# Mutational analysis of a minibinder against a diguanylate cyclase

Target, a diguanylate cyclase sequence from Enterobacteriaceae: MLLFDIDRFKLVNDNYGHLVGDSVLRTLASNLSVWTRYDETPYRYGGEEFVIIIRTKTDEQACRAGLRICQLVADNPINYPDGELSITVTAGITQAQQGEPLDVVIGRADRAMYRGKQTGRNRCMFMDKDQQITRV

Starting binder, 84 residues: SEEEEIRKERRELLEKAYQILQKVGLGPVIVYINPSKKFSSPFPFPLFFKDFFKSAEEDEELKKIDDDAKKLKKKQEEFVKKYQ

This is the structural model for those sequences.
Amino acid sequence: MLLFDIDRFKLVNDNYGHLVGDSVLRTLASNLSVWTRYDETPYRYGGEEFVIIIRTKTDEQACRAGLRICQLVADNPINYPDGELSITVTAGITQAQQGEPLDVVIGRADRAMYRGKQTGRNRCMFMDKDQQITRV
Amino acid sequence: SEEEEIRKERRELLEKAYQILQKVGLGPVIVYINPSKKFSSPFPFPLFFKDFFKSAEEDEELKKIDDDAKKLKKKQEEFVKKYQ
């Protein structure tokens, strides 16, 4: 599961207004639908929260997918009627264990993502089964 | 409020998708994107469940799970249309 935050989204709303903020979220969600593969299912979890559930067998495959998505966001400015806006995201990645409640897995991914925000944003962080967090 | 109901329904659809994936024994990886407190958007956008198994035709257990996923995909499409 890839949990990521639109970096500095408050600044987008403050500097460009709430209508541009809505456009940013709608465009990001549309892009995620196009950029994800058949085994990657993106969901809007909350206001600016997105979750991608990946049906992979390895942590390496999931980390590559998360890094690919973060890079695509960074490389594809969002167009709106009066211009374009470049954004980045910070993502937390963790593997769900069989039988784990969704809220527990999201919480673990959230902790990894929070570390990425604290260490510079615009990055993917992976938490392994031993609760060690590494940059992807 | 209508916004609260939309948020609740989005979360329920995600939970259902997660439970389907748990049934197939694929320890799904979750990528979590950070929450914001300054912005609320009412659009319903759970992104649609893509085709689950392209080659599930030969395994009855996987076929049953794939049928559940197709039903969920249909519910997700109806949810999006209702609020867009």

In the starting model, the binder's first helix lies against target Tyr43, Tyr45, Val51, Ile53 and Leu102. Its single strand pairs with the target strands around Ile52 and Gly92, and the segment that follows reaches toward target Arg26 and Tyr38.

All structures and effects on binding are computed, and none is measured. Each round mutates the parent sequence, meaning the best design so far. Mutated positions always belong to the binder.

## Round 1: Leu14 to Phe, Asp51 to His

Together, these mutations are predicted to impair binding. Leu14, on the first helix, sits among target Tyr43, Tyr45, Val51, Ile53 and Leu102, while Asp51 only grazes the target. The variant has no reliable pose, but a rigid phenyl ring may fit this hydrophobic patch less well than leucine.

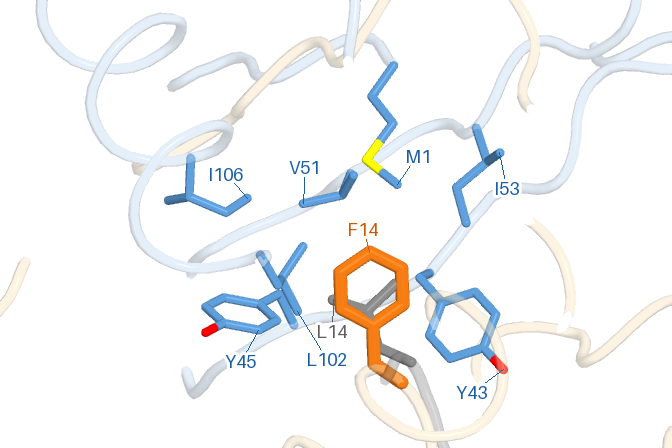
Leu14 to Phe near target Tyr43, Tyr45 and Leu102, with the old side chain gray, the new one orange and target residues blue. Here and below, any dashes link polar atoms that lie close in one sampled model; a bond that most other predictions lack is treated as absent in the text.

## Round 2: Glu15 to Lys, Lys50 to Arg

Predicted affinity decreases with this pair. In the parent sequence, Glu15 rests on target Leu102, and Lys50 hydrogen-bonds to target Thr36 and the Ser33 backbone. Arginine keeps the charge but may not reproduce that geometry, although the variant's placement is too uncertain to tell.

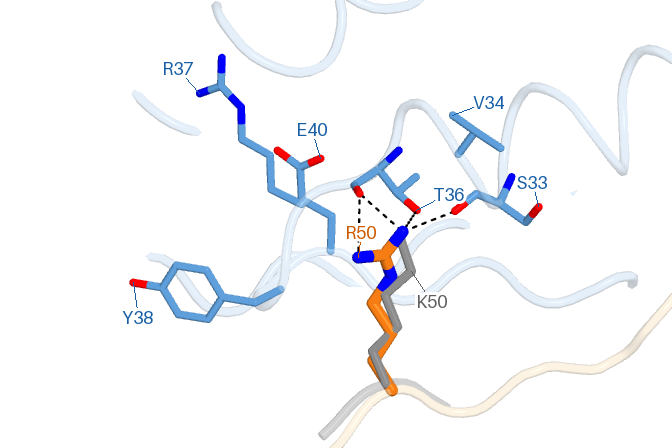
Lys50 to Arg beside target Ser33, Thr36 and Tyr38.

## Round 3: Tyr32 to Ile, Phe48 to Asn

The double mutant is a poorer predicted binder. Tyr32, on the strand, hydrogen-bonds to target Glu49 and contacts Ile106, Ala109 and Met113. Phe48 hardly reaches the target, though it could support the binder's own fold. Without a dependable model, neither mutation can be singled out.

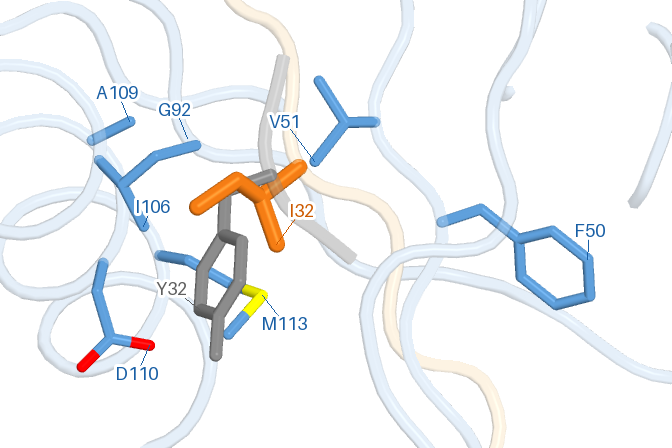
Tyr32 to Ile near target Val51, Ala109 and Met113.

## Round 4: Gly27 to Val, Ser36 to Trp, Gln76 to Asp

With these three mutations, the modelled interface deteriorates and no clear pose emerges. The loops flanking the strand carry Gly27, whose backbone bonds to target Gln95, and Ser36, which bonds to target Glu48. Gln76 is peripheral. Tryptophan may be too bulky to replace a small polar contact.

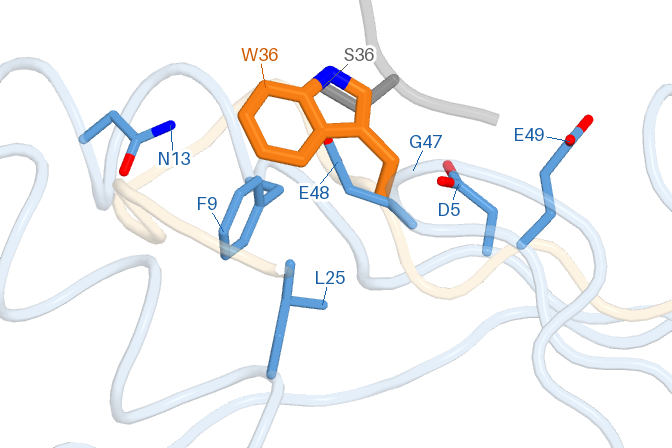
Ser36 to Trp near target Gly47, Glu48 and Glu49.

## Round 5: Val29 to Ala, Phe39 to Leu, Phe45 to His

This combination lowers predicted affinity. Val29 contacts target Ala62 and Gln95, Phe39 lies on target Gly21 and Leu25, and Phe45 meets target Ala29 and Arg44. Reducing three hydrophobic contacts at once may be costly, but the new arrangement is unresolved.

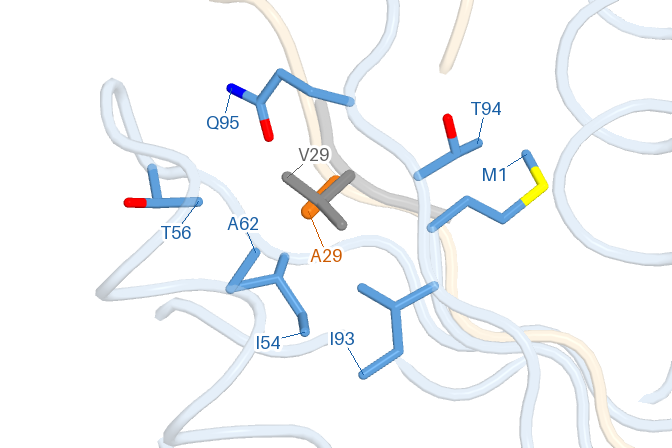
Val29 to Ala near target Ile54, Ala62 and Gln95.

## Round 6: Glu15 to Arg, Gly27 to Asp

The pair is predicted to impair binding. It reverses the charge beside target Leu102 and adds a short acidic side chain where the binder backbone meets target Gln95. The variant cannot be placed with confidence, so the cause remains open.

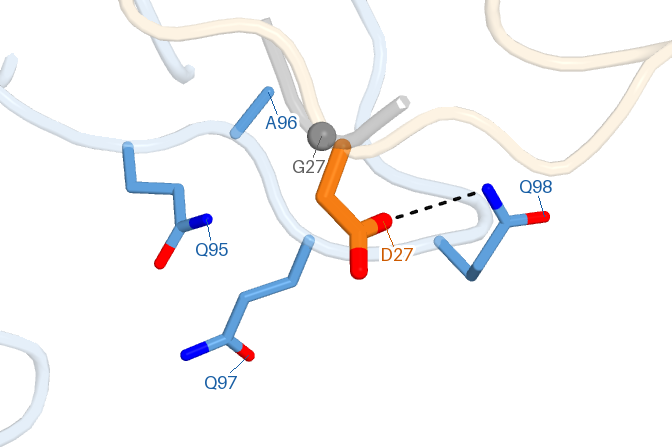
Gly27 to Asp beside target Gln95 to Gln98.

## Round 7: Gln22 to Met, Leu47 to Ile, Phe52 to Leu

The triple mutant is a poorer predicted binder. Gln22 hydrogen-bonds to the target's Gln97 to Gly99 loop, Phe52 leans on target Arg55, and Leu47 makes only marginal contact. No trustworthy pose is obtained, but methionine lacks glutamine's amide, so lost hydrogen bonds are a plausible cost.

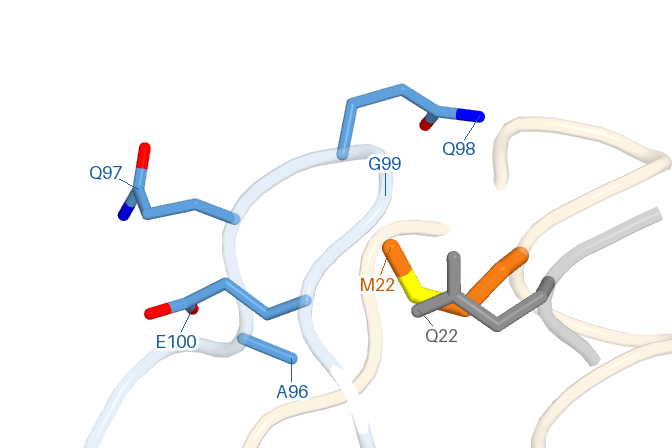
Gln22 to Met beside target Gln97, Gln98 and Gly99.

## Round 8: Gly25 to His, Phe39 to His

The modelled interface deteriorates with the two histidines, whose contacts remain undefined. Gly25 is a loop residue at the fringe of target Gln98, and Phe39 covers target Gly21 and Leu25. Histidine may restrict the loop or be too polar for the hydrophobic contact.

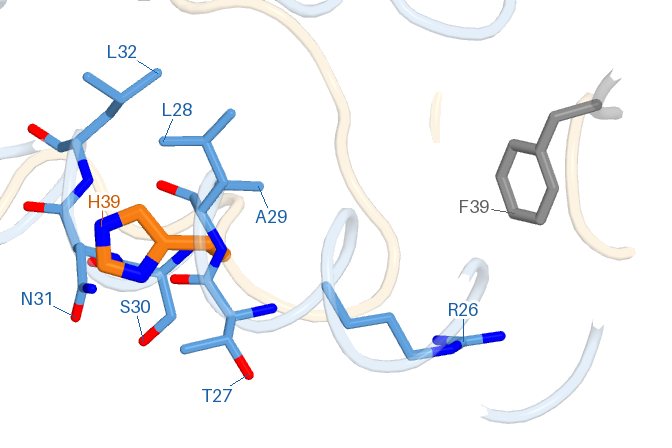
Phe39 to His near target Arg26, Ala29 and Ser30.

## Round 9: Tyr18 to Leu, Leu21 to Glu

Predicted affinity decreases sharply with these mutations. Tyr18 lies against target Ala96 and Leu102 and bonds to the Glu100 backbone, while Leu21 contacts target Ile53 and Arg55. The variant's pose is uncertain. Losing the hydroxyl and putting a charge against target Ile53 could both contribute.

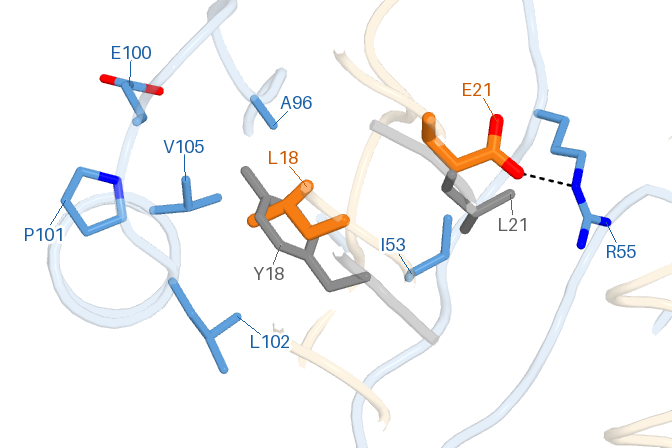
Tyr18 to Leu and Leu21 to Glu near target Ile53, Arg55, Glu100 and Leu102.

## Round 10: Leu14 to Lys, Gly25 to Ala

This variant is a far poorer predicted binder and adopts no convincing pose. Gly25 contributes little direct contact, whereas Leu14 occupies the patch around target Val51 and Ile53. The likelier cause is the cost of shielding lysine's charge from water there.

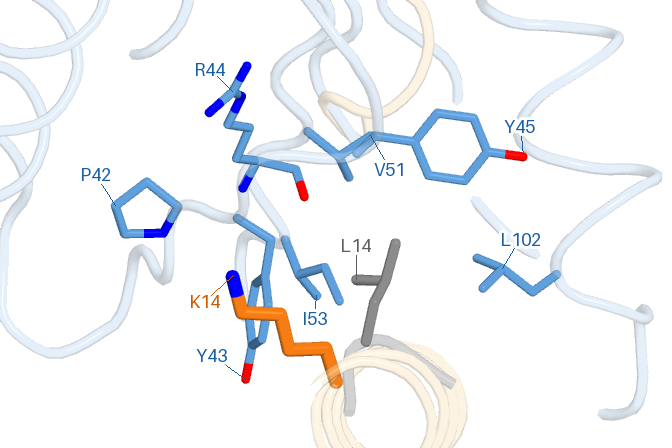
Leu14 to Lys among target Tyr43, Val51, Ile53 and Leu102.

## Round 11: Gly27 to Glu, Ser36 to Asp

Together, these mutations are predicted to improve binding. Glu27 keeps the backbone bond to target Gln95, adds contact with Gln97 and Gln98, and bonds to the Gln98 backbone. Its reach may offer what the shorter valine and aspartate could not.

Asp36 trades serine's bond to target Glu48 for hydrogen bonds to target Thr88, Thr90 and the Val89 and Asn122 backbones, plus a salt bridge with Lys117. A compact carboxylate appears well suited to these donors. Both ends of the strand gain contacts, so the credit cannot be divided. Both mutations enter the parent sequence.

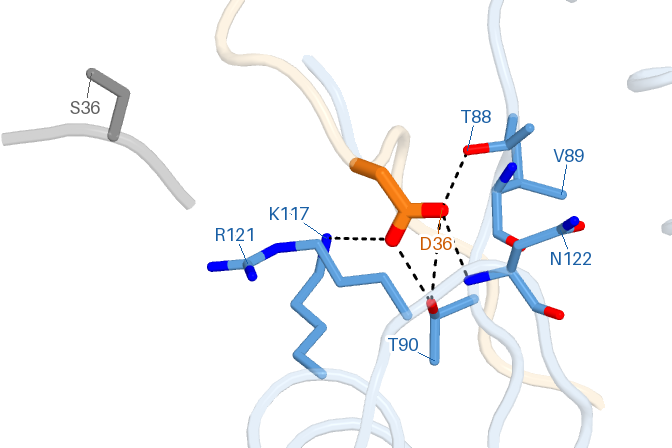
Ser36 to Asp among target Thr88, Thr90, Lys117 and Asn122.

## Round 12: Arg10 to Gln, Leu26 to Glu, Tyr32 to Ile

Predicted affinity increases with these three mutations, and all are carried forward. Gln10 still contacts target Arg44 without arginine's like charge, although binder Arg7 now approaches that residue. Glu26 adds a salt bridge with target Arg55.

Ile32 loses tyrosine's bond to target Glu49 and some packing, but keeps the backbone pairing with Gly92 and contact with Ala109 and Met113. Given round 3, isoleucine may simply be tolerated here while the charge changes supply the gain.

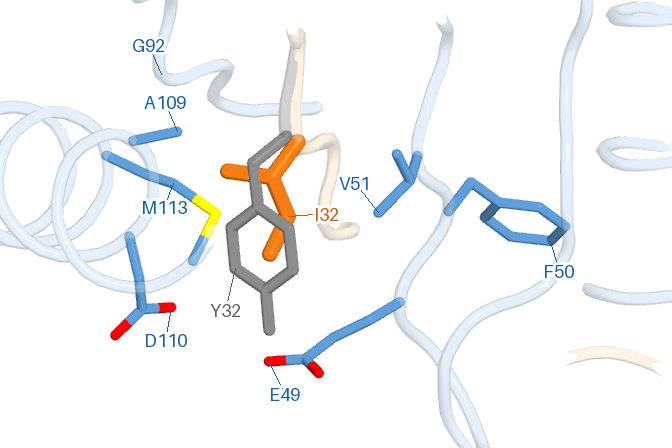
Tyr32 to Ile near target Gly92, Ala109 and Met113.

## Round 13: Ile33 to Val, Phe53 to Asn

Predicted affinity is essentially unchanged by this pair. Val33 keeps the strand's pairing with target Phe50 and contact with Val89, but no longer reaches Ile52. Asn53 gives up a faint contact with target Arg55. New bonds from binder Glu26 and Glu27 to target Thr56 may offset these losses. Neither mutation is retained.

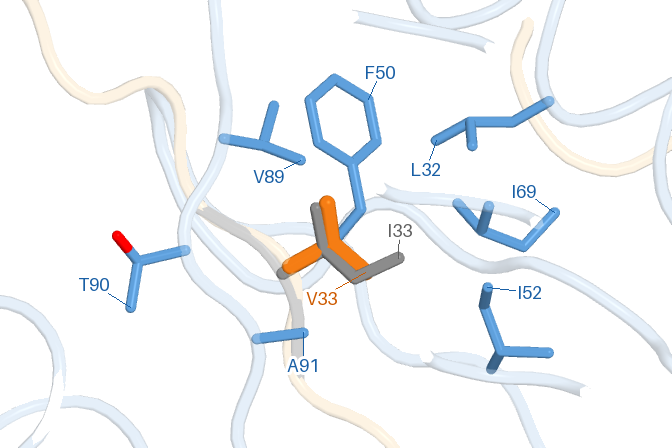
Ile33 to Val near target Phe50, Ile52 and Val89.

## Round 14: Leu14 to Arg, Gln22 to Glu

These mutations are predicted to impair binding severely, and the variant's position is unreliable. As in round 10, a positive charge probably suits the patch around target Val51 and Ile53 poorly. Glu22 also lacks the amide donor that glutamine can offer the backbone of target Gln97 and Gly99.

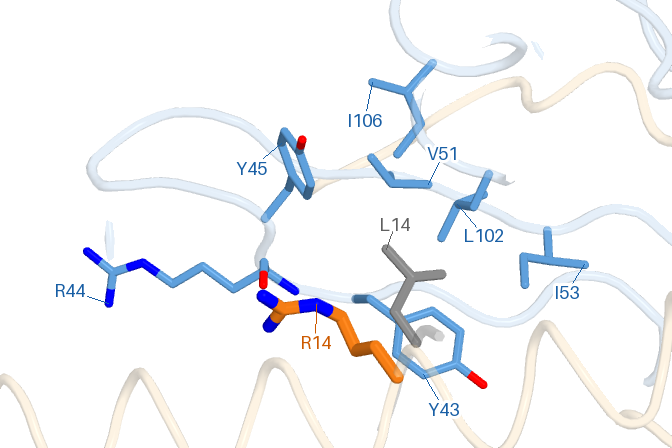
Leu14 to Arg among target Tyr43, Tyr45, Val51 and Leu102.

## Round 15: Val31 to Met, Asn34 to Gly

The modelled interface improves with these two strand mutations. Met31 retains valine's contacts with target Ile54 and Ile93 and extends to Ile52, Gly66 and Ala91, suggesting that a longer, flexible side chain fills this hydrophobic space better.

Gly34 keeps the backbone pairing with target Thr90 but loses asparagine's contacts with Glu49, Met113 and Lys117. Binder Asp36 also loses its salt bridge. The contacts show no clear benefit from glycine itself. Both mutations join the parent sequence.

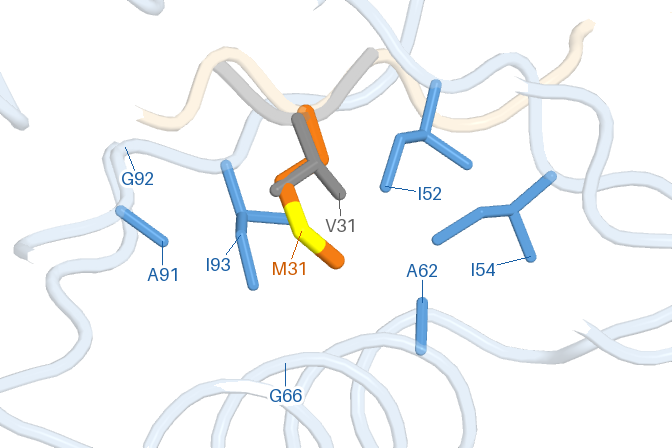
Val31 to Met among target Ile52, Ile54, Gly66, Ala91 and Ile93.

## Round 16: Leu14 to Thr, Gln22 to His, Ile65 to Asp

The triple mutant is a poorer predicted binder. Thr14 keeps contact with target Tyr43 but loses Val51, Ile53 and Leu102. His22 touches target Gly99 without glutamine's hydrogen bonds, and Asp65 loses isoleucine's hold on target Arg26. Any of these losses could account for the decline.

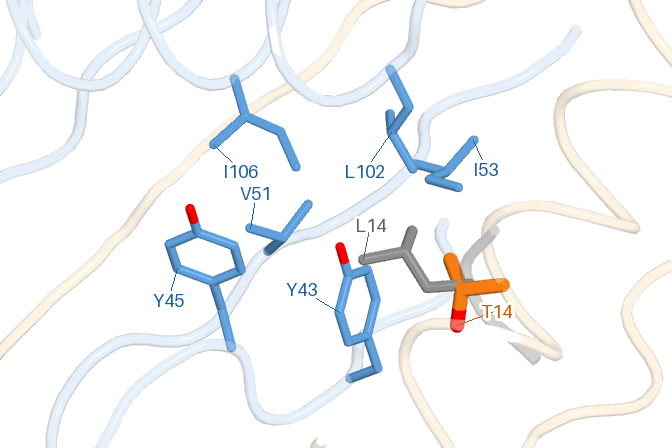
Leu14 to Thr near target Tyr43, Val51, Ile53 and Leu102.

## Round 17: Glu15 to Lys, Val29 to Ala

This pair is predicted to improve binding and is carried forward. Lys15 only brushes target Leu102, and Ala29 keeps its backbone pairing with target Ile54 while losing contact with Ala62 and Gln95. These local losses do not explain the gain. The first helix may settle better, since binder Leu14 now meets target Tyr45 and binder Leu21 meets target Ile53. Both mutations appeared in poorer variants in rounds 2 and 5, so the accompanying sequence seems to matter.

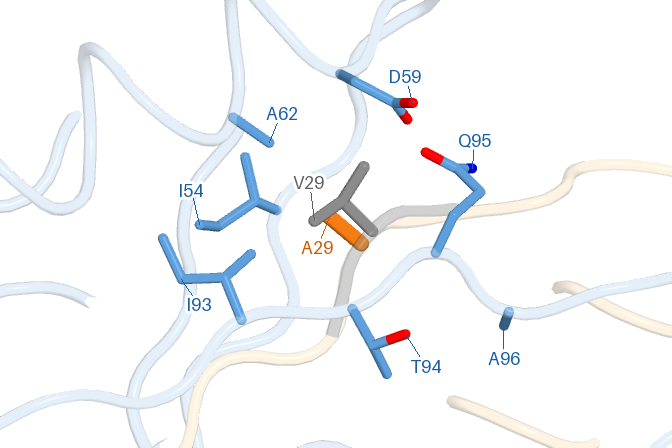
Val29 to Ala near target Ile54, Ala62 and Gln95.

## Round 18: Pro35 to Leu, Phe45 to Tyr

Predicted affinity decreases with these mutations. Leu35, at the end of the strand, adds contact with target Leu28 and backbone pairing with Glu48. Tyr45 replaces a slight contact with target Tyr16 by bonding to Asp22 and lying against Arg26. However, the pose shifts and binder Glu3 loses its salt bridge with target Arg26, which may outweigh the local gains.

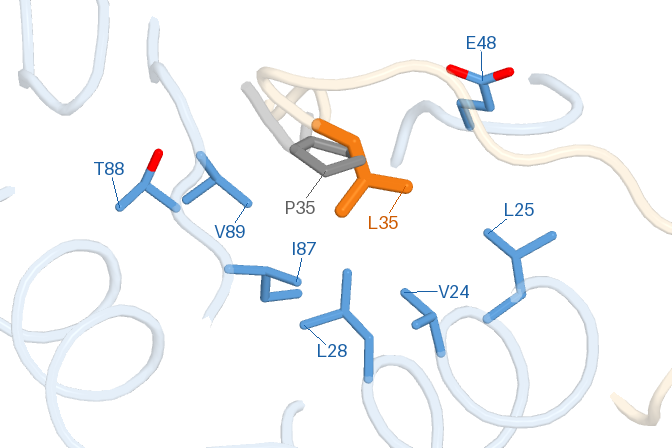
Pro35 to Leu near target Leu28 and Glu48.

## Final design and requirements of the site

The best design comes from round 17. It is a far better predicted binder than the start, and its interface is modelled with confidence.

Final sequence: SEEEEIRKEQRELLKKAYQILQKVGEEPAIMIIGPDKKFSSPFPFPLFFKDFFKSAEEDEELKKIDDDAKKLKKKQEEFVKKYQ

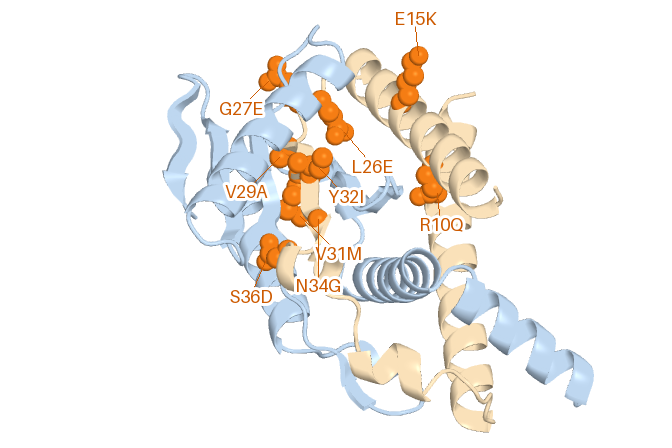
The final complex, with the target pale blue, the binder pale orange and side chains that differ from the start as orange spheres.

Because mutations were tested in groups, individual preferences are inferences. The predictions favor a binder strand, residues 29 to 34, that pairs on both sides with the target's strands. A long hydrophobic side chain suits position 31, while smaller residues are accepted at 29, 32 and 34.

They also favor acidic residues flanking this strand: Glu26 toward target Arg55, Glu27 along target Gln97 and Gln98, and Asp36 beside target Thr88 and Thr90. Position 10, next to target Arg44, appears better neutral than positive.

On the first helix, the predictions favor keeping Leu14, Tyr18 and Leu21 against the hydrophobic surface around target Ile53 and Leu102, and Gln22 for hydrogen bonds to the adjacent target loop. Every variant replacing Leu14 or Gln22 is a poorer predicted binder. Above all, charge is best avoided at positions 14 and 21, since all three of the largest predicted losses involve it.